A binder at this site has to cover greasy helical surface, rich in leucine and isoleucine, while accommodating the charged side chains around it, most of them lysines and arginines. The target is a DUF721 domain-containing protein from unclassified Candidatus Latescibacteria, possibly a single domain of it, and the binder is a nanobody. All complexes are computer models, so the structures and binding outcomes are predictions rather than measurements.

Target sequence: MRESKGHPSSISELLRELISDLGIEKRLAETRVCQIWKEVVGEGLSRETAVVSIKRGRLFVKVRTPSWRNELTFLRSQIISKLNRRVGKKVVREIVFL

Starting nanobody: QVQLVESGGGLVQPGGSLRLSCAASGFTISDYVLYWVRQAPGKGPEWLSHMWDDGSNIKYTDSVKGRFTISRDNAKNTLYLQMNSLKPDDTAVYYCVAIDYAGELEPYWGQGTQVTVSS

Predicted starting complex, target first:
């Protein structure tokens, strides 16, 4: 590309950099959430669950048995708080148990 | 028609304060990461601050940290920048920018508002 690197020379160039930075930051934070799921819910619940994806702050988690779904639902807000605290950003807004 | 309109700029003495507003129409800001950027005469544009679409993850560039405060009011569909302890170096055109958190929608920016800090 012909444009200078390191410091944007136009608003359009700055915009492209901001979009790129946001995408990287978002992907890293989402990856981090998936990595720490086991730590937050514990080994037992981790074996009964599988993180599927995150979309627009909604964390989709597949749950194997109904009894664990009920327990996870009661703990939903605590889990969200722990995930966000460990990531250091408010990435997860809601958990959807499938 | 999608539009972002900045307002609240003007002439202010060093040490003074201004509050910039950025009103959105044609879309709702609740789904967007919101930014303030500025461009001083003869200089390249500079990112100042942003906040994620839920109002969290607020960050500032070092030169404005502690002096500027970004906030939003989703009910009024408006982003704000409170600027305190203004310096001549803050003289610039200030723009608000909205970037879709999901990365699926086009970004928007406004026409800018002039802030001049001079004795």
């Amino acid at each position: 590309m012909r444009e200078s690197k390191g410091h944007p020379s136009s608003i359009s160039e700055l915009l492209r950099e901001l979009i790129s930075d946001l995408g990287i930051e978002k992907r890293l934070a989402e990856t981090r959430v998936c990595q720490i799921w086991k730590e937050v819910v514990g080994e037992g619940l981790s074996r009964e669950t599988a993180v599927v994806s995150i979309k627009r702050g909604r964390l989709f988690v597949k749950v194997r048995t109904p009894s664990w779904r009920n327990e996870l639902t009661f703990l939903r807000s605590q889990i969200i708080s722990k995930l966000n605290r460990r990531v250091g950003k408010k990435v997860v807004r809601e958990i959807v148990f499938l | 028609q999608v539009q972002l309109v900045e307002s609240g700029g003007g002439l202010v003495q060093p040490g003074g304060s201004l509050r910039l507003s950025c009103a959105a129409s044609g879309f709702t800001i609740s789904d967007y990461v919101l930014y303030w950027v500025r461009q001083a005469p003869g200089k390249g544009p500079e990112w100042l601050s942003h906040m994620w679409d839920d109002g969290s993850n607020i960050k500032y560039t070092d030169s404005v940290k502690g002096r500027f405060t970004i906030s939003r009011d989703n009910a009024k569909n408006t982003l704000y920048l409170q600027m305190n302890s203004l310096k001549p170096d803050d003289t610039a055109v200030y723009y608000c920018v909205a970037i879709d958190y999901a990365g699926e929608l086009e970004p928007y920016w406004g026409q800018g508002t002039q802030v001049t800090v001079s004795s």

Numbering is sequential along each chain, not by an antibody scheme. At the start, nanobody framework residues V37, P45, Y95 and W109 cover target I11, L14 and L15, while V33, Y35 and I99 lie against target L18, I19 and L22. CDR2 and CDR3 reach the charged border. Each design is made from, and compared with, the best so far, called the working design. All mutations are in the nanobody.

The first design combines I29L, Y101F and A102I and is predicted to strengthen binding. In CDR3, Y101 touched only target K26, whereas F101 also lies against L22, E25 and K89. A102 touched target R56; I102 adds G57, V91 and R93, and its backbone hydrogen-bonds to K26. Nonpolar groups plausibly suit the carbon stems of these charged residues. CDR1 position 29 makes no steady contact before or after. All three mutations enter the working design, with no way yet to divide the credit.

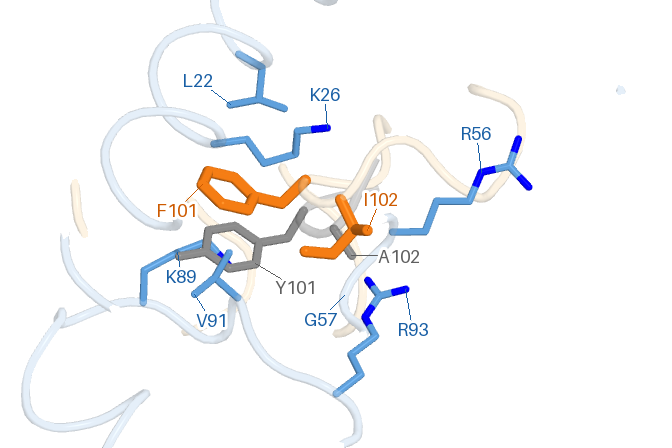
Y101F and A102I near target L22, K26, R56 and V91, with the old binder laid onto the new pose, old side chains in gray, new ones in orange and target residues in blue. The close-ups each come from a single predicted structure, whose polar contacts are dashed; the text goes by what most predictions agree on, which may be fewer bonds.

Reverting the CDR3 pair with F101Y and I102A lowers predicted affinity. The pose shifts, Y101 keeps only target L22 and K26, and A102 grazes K26 and R56. Nanobody D100 regains a salt bridge to R56, apparently without compensating. Since L29 remains, at least one of the CDR3 residues seems to matter.

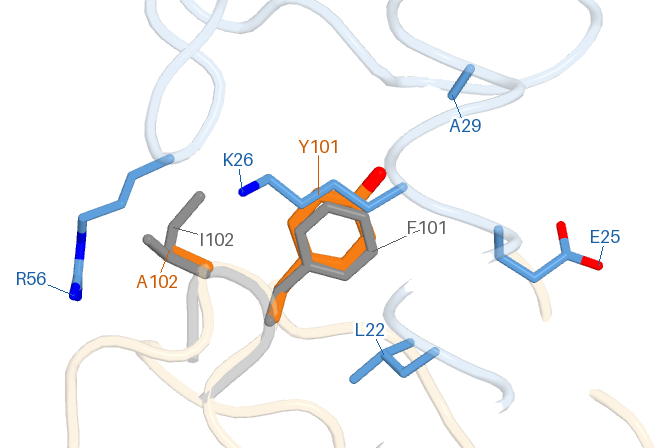
F101Y and I102A near target L22, K26 and R56, with the old binder laid onto the new pose.

D53Q with S56I, both in CDR2, comes out ahead in the prediction. D53 formed a salt bridge with target K89; Q53 instead rests against K90 and hydrogen-bonds to its backbone, as an amide can and a carboxylate cannot. The backbone of nanobody S30 also bonds to K90. Position 56 has no steady contact in either form, making Q53 the likelier contributor, and both mutations are carried forward.

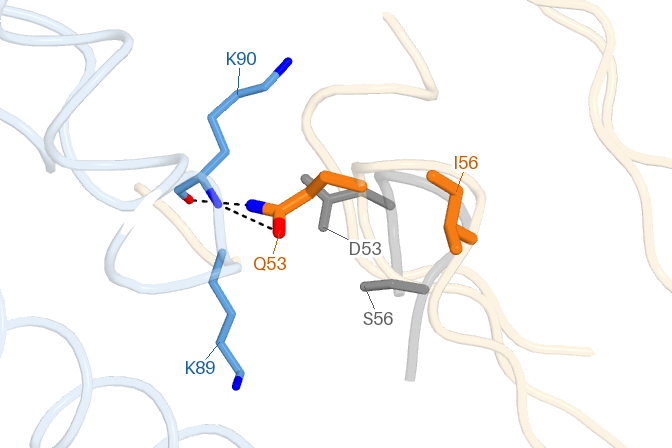
D53Q and S56I, with target K89 and K90.

Predicted binding is much weaker with Q53E, D54T and I99L. E53 still touches target K90 but cannot donate the hydrogen bond to its backbone. T54, like D54, hardly reaches G88. L99 adds L18 to the I19 and L22 contacts of I99, while nanobody Y35 loses L22. Either the missing bond or the rearranged packing could be responsible.

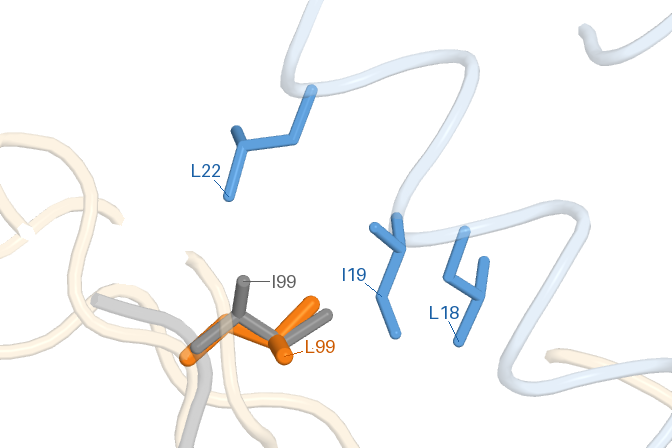
I99L beside target L18, I19 and L22.

L34N, in CDR1, is predicted to weaken binding. Neither residue contacts the target steadily, but neighboring Y35 loses target L22. This position normally faces the nanobody core, where a polar amide may give the binding surface poorer support.

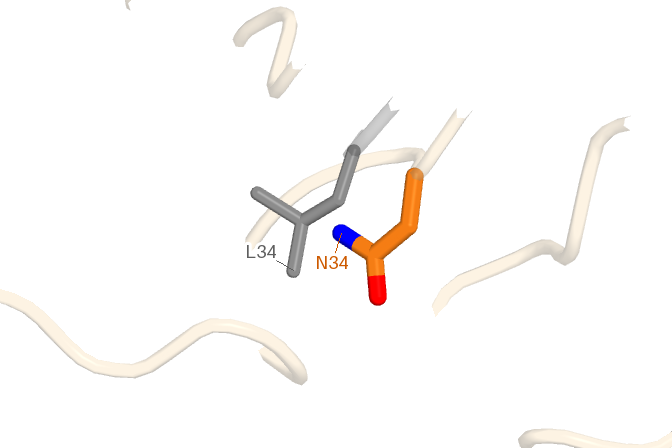
L34N, with no target residue close enough to be drawn.

The pair V33P and W52Y comes out behind in the prediction. P33 keeps the valine's contact with target L22. W52 spanned L22, E25 and K89, whereas the smaller Y52 offers only a hydrogen bond to E25. Nanobody P107 gains L15, but S30 and Q53 lose hold of K90. The polar bond may be a poor exchange for broad aromatic packing, although proline could also disturb CDR1.

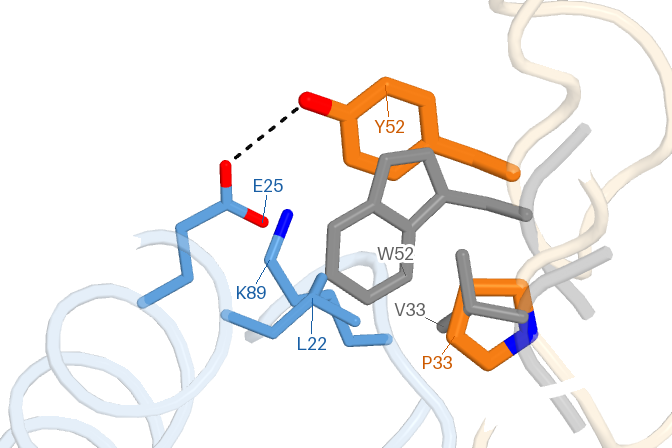
W52Y and V33P near target L22, E25 and K89.

Predicted affinity is higher with E104D alone, which joins the working design. Both acids pack against target R56 and form a salt bridge with it, and nanobody S30 loses its bond to K90, so the contacts do not explain the gain. The shorter side chain may hold the same charge pair with less flexibility.

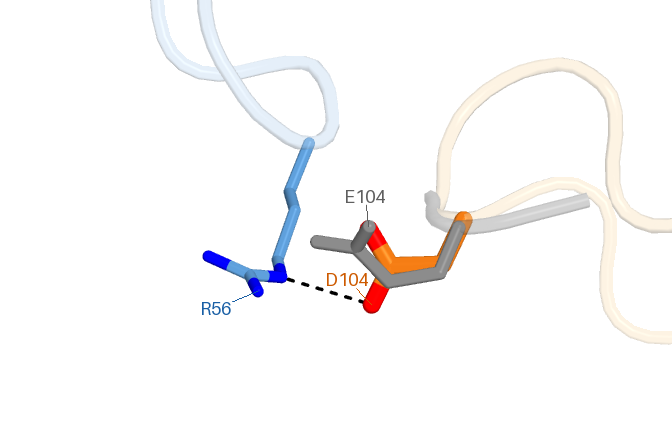
E104D beside target R56.

Together, Y35L, I99W and G103R are predicted to be very harmful. L35 keeps target L18 but loses L22, while W99 adds I19 to its L22 contact. The G103 backbone hydrogen-bonded to K26; R103 loses that bond and brings positive charge close to target R93. Nanobody W47 and H50 gain helix contacts, but V33 loses L22 and F101 loses E25 and K89. Repulsion and crowding are both plausible causes.

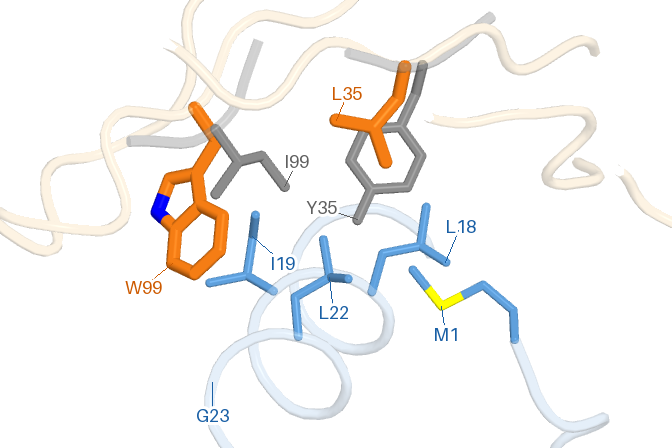
I99W and Y35L near target L18, I19, L22 and G23.

D31T leaves predicted binding about the same and is not kept. It removes a CDR1 salt bridge to target K90 and adds no steady contact, suggesting that this charge pair contributes little.

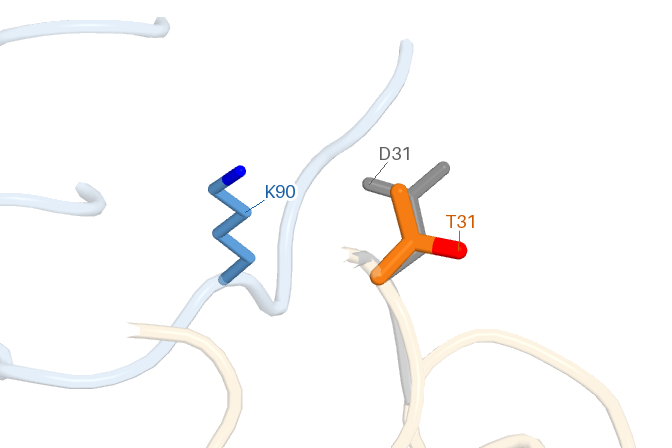
D31T near target K90.

The combination of Q53P, I102A and P107A lowers predicted affinity. P53 cannot hydrogen-bond to the target K90 backbone and only brushes that residue. A102 loses K90 but retains V91, R93 and the backbone bonds to K26 and G57. A107 nearly loses the I19 contact of proline, and nanobody W52 leaves E25. The loss cannot be assigned to a single mutation.

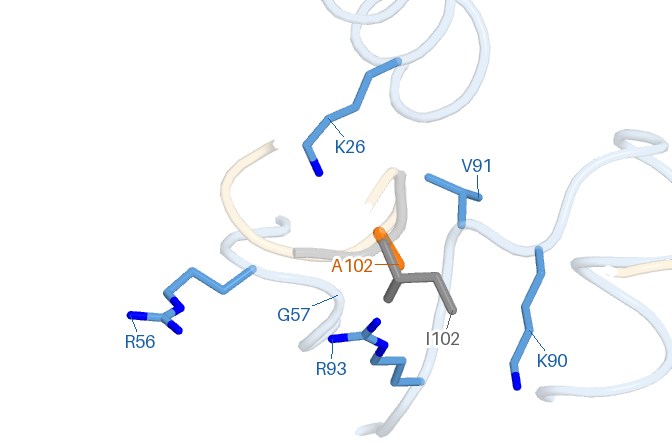
I102A among target K26, G57, K90, V91 and R93.

K59R makes no appreciable difference to predicted affinity and is set aside. This CDR2 position stays positive and has no steady target contact with either residue.

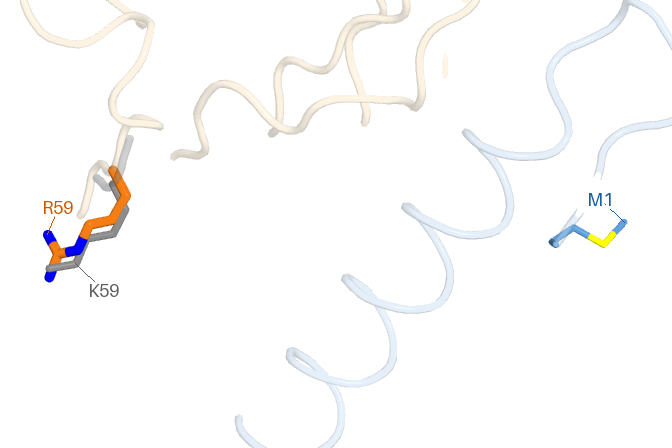
K59R, with target M1.

F101Y with P107I falls far behind in the prediction. F101 in the working design touches target L22, E25, K26, A29, K89 and V91, but Y101 keeps only packing with L22 and K26. The backbone bonds from nanobody positions 101 to 103 to K26 and G57 disappear. I107 retains I19, and nanobody W47 gains L18. The added hydroxyl, the loss of proline's rigidity, or both may unseat CDR3.

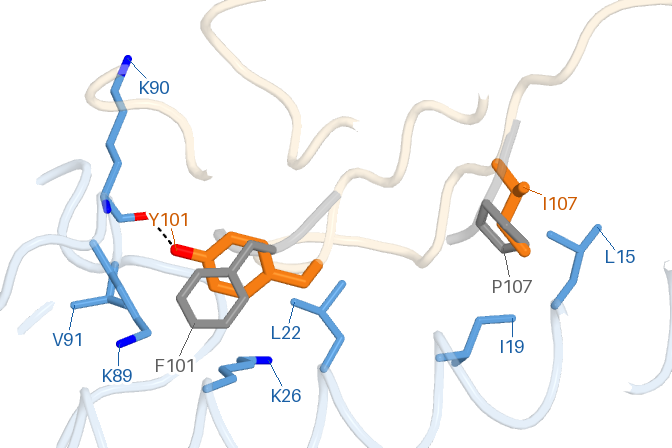
F101Y and P107I near target I19, L22, K26 and V91.

D54N is predicted to be harmless but brings no gain, so D54 stays. Both residues sit at the edge of contact with target G88, where charge seems unimportant.

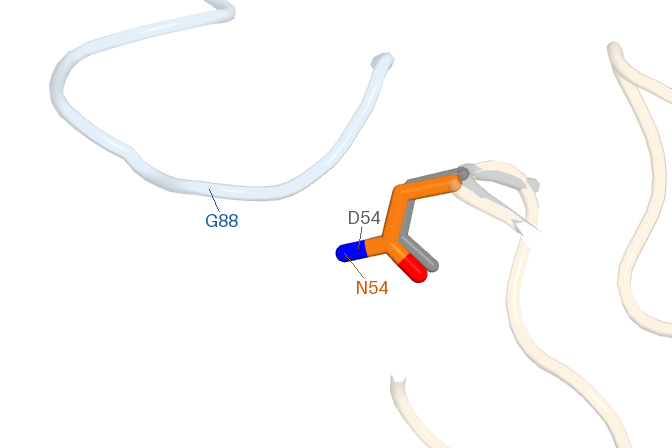
D54N near target G88.

Q53D, F101Y and I102G together are predicted to weaken binding sharply. D53 touches target K90 without the backbone hydrogen bond, although nanobody S30 regains one. Y101 keeps most of the phenylalanine's contacts and adds hydrogen bonds to the E25 and K26 backbone. G102, however, loses its bonds to K26 and G57 and barely meets the surface. Nanobody D104 and L105 also lose packing on R56 and K26, respectively. Glycine may leave the loop too flexible.

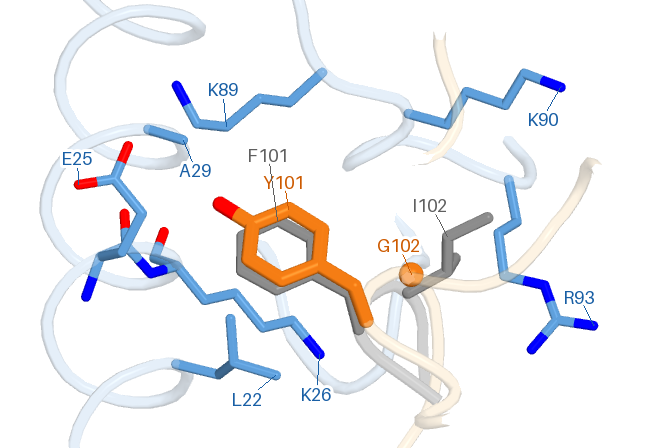
F101Y and I102G near target E25, K26, K90 and R93.

On its own, I102A leaves predicted affinity essentially unchanged, and I102 is retained. Alanine gives up target K90 and R93 but preserves V91 and the backbone bonds to K26 and G57. Backbone placement therefore seems to matter more than bulk here, which points to the accompanying mutations in the earlier losses involving I102A.

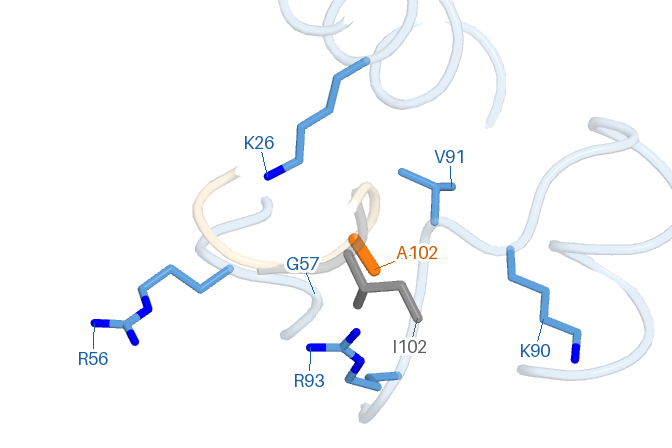
I102A beside target K26, G57, V91 and R93.

With W52Y and D104Q, predicted binding is weaker. Y52 keeps target L22 and K89 but loses E25, and neutral Q104 gives up both packing and the salt bridge with R56. Nanobody I102 gains R56 but loses its backbone bond to G57. The acid may help anchor CDR3, though its effect is not separated from that of the smaller ring.

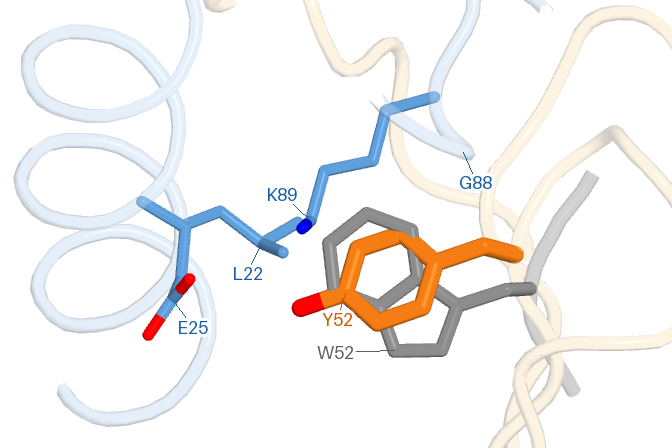
W52Y near target L22, E25 and K89.

F101R alone is predicted to be strongly harmful. Of the phenylalanine's contacts, arginine retains only target L22. Nanobody Q53 and I102 lose their hydrogen bonds to K90 and K26, and D104 loses packing on R56, while W47 gains L18. A flexible cation probably fits poorly between target K26 and K89, where the flat, neutral ring appears to organize the surrounding interface.

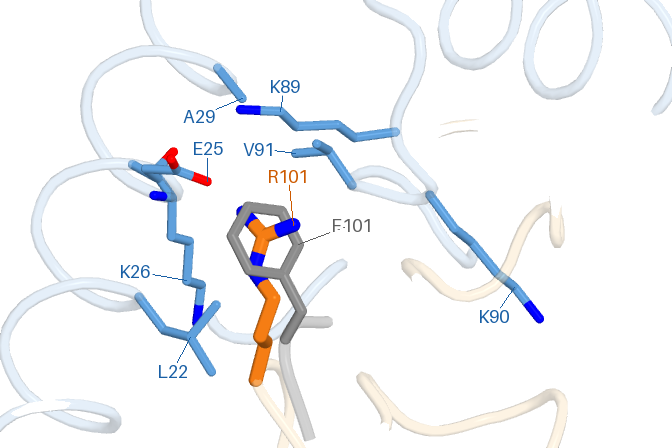
F101R among target L22, E25, K26, K89 and V91.

F101V with D104G comes out behind in the prediction. V101 keeps target L22, K26 and the backbone bond to K26, but no longer reaches E25, A29, K89 or V91. G104 loses R56. Nanobody W47 gains L18, while Y35, I102 and L105 lose L22, G57 and K26, respectively. Valine seems too small to replace the ring, although the missing salt bridge may share the blame.

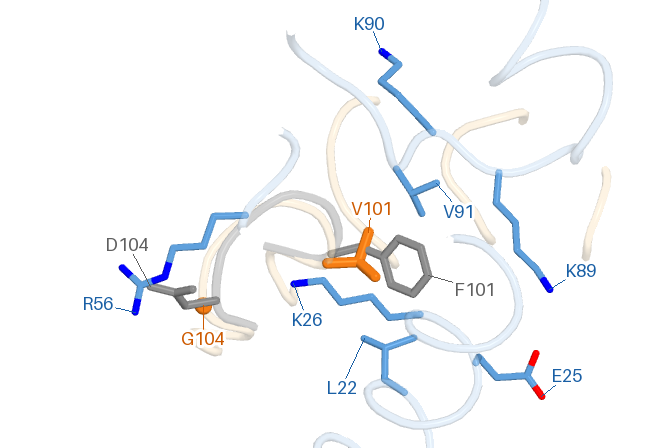
F101V and D104G near target L22, K26, R56 and V91.

The best design overall carries I29L, D53Q, S56I, Y101F, A102I and E104D. Its predicted binding is far stronger than that of the starting nanobody, and its interface is modeled with confidence.

Final nanobody: QVQLVESGGGLVQPGGSLRLSCAASGFTLSDYVLYWVRQAPGKGPEWLSHMWQDGINIKYTDSVKGRFTISRDNAKNTLYLQMNSLKPDDTAVYYCVAIDFIGDLEPYWGQGTQVTVSS

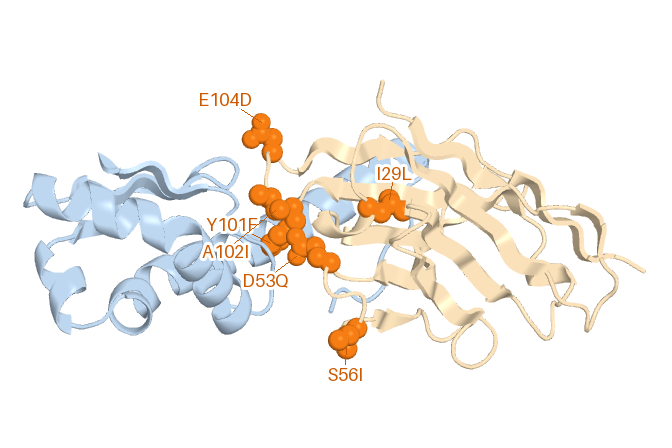
The whole final complex, with the target in pale blue, the nanobody in pale orange and the side chains that differ from the start as orange spheres.

The predictions favor continuous nonpolar cover of the target helices. Framework V37, P45, Y95 and W109, which were never varied, join V97 over target I11, L14 and L15, while V33, Y35, I99, L105 and P107 cover L18, I19 and L22. The clearest preference is for phenylalanine at nanobody position 101, among target L22, K26, A29, K89 and V91. Isoleucine or alanine at 102, followed by G103, allows backbone bonding to K26 and G57. A short acid at 104 suits target R56. Glutamine at 53, bonded to the K90 backbone, and the broad ring of W52 also appear favorable, though neither was tested alone.

Nanobody positions 31, 54 and 59 tolerate the substitutions tried. The predictions argue against arginine at 101 and asparagine at 34 and, on the less direct evidence of combined mutations, against tyrosine or valine at 101, glycine at 102, arginine at 103, loss of the acid at 104 and replacement of I99 or P107. Despite the target's positive border, they favor close packing and backbone hydrogen bonds, with a salt bridge at R56, over pairing every lysine with an acid.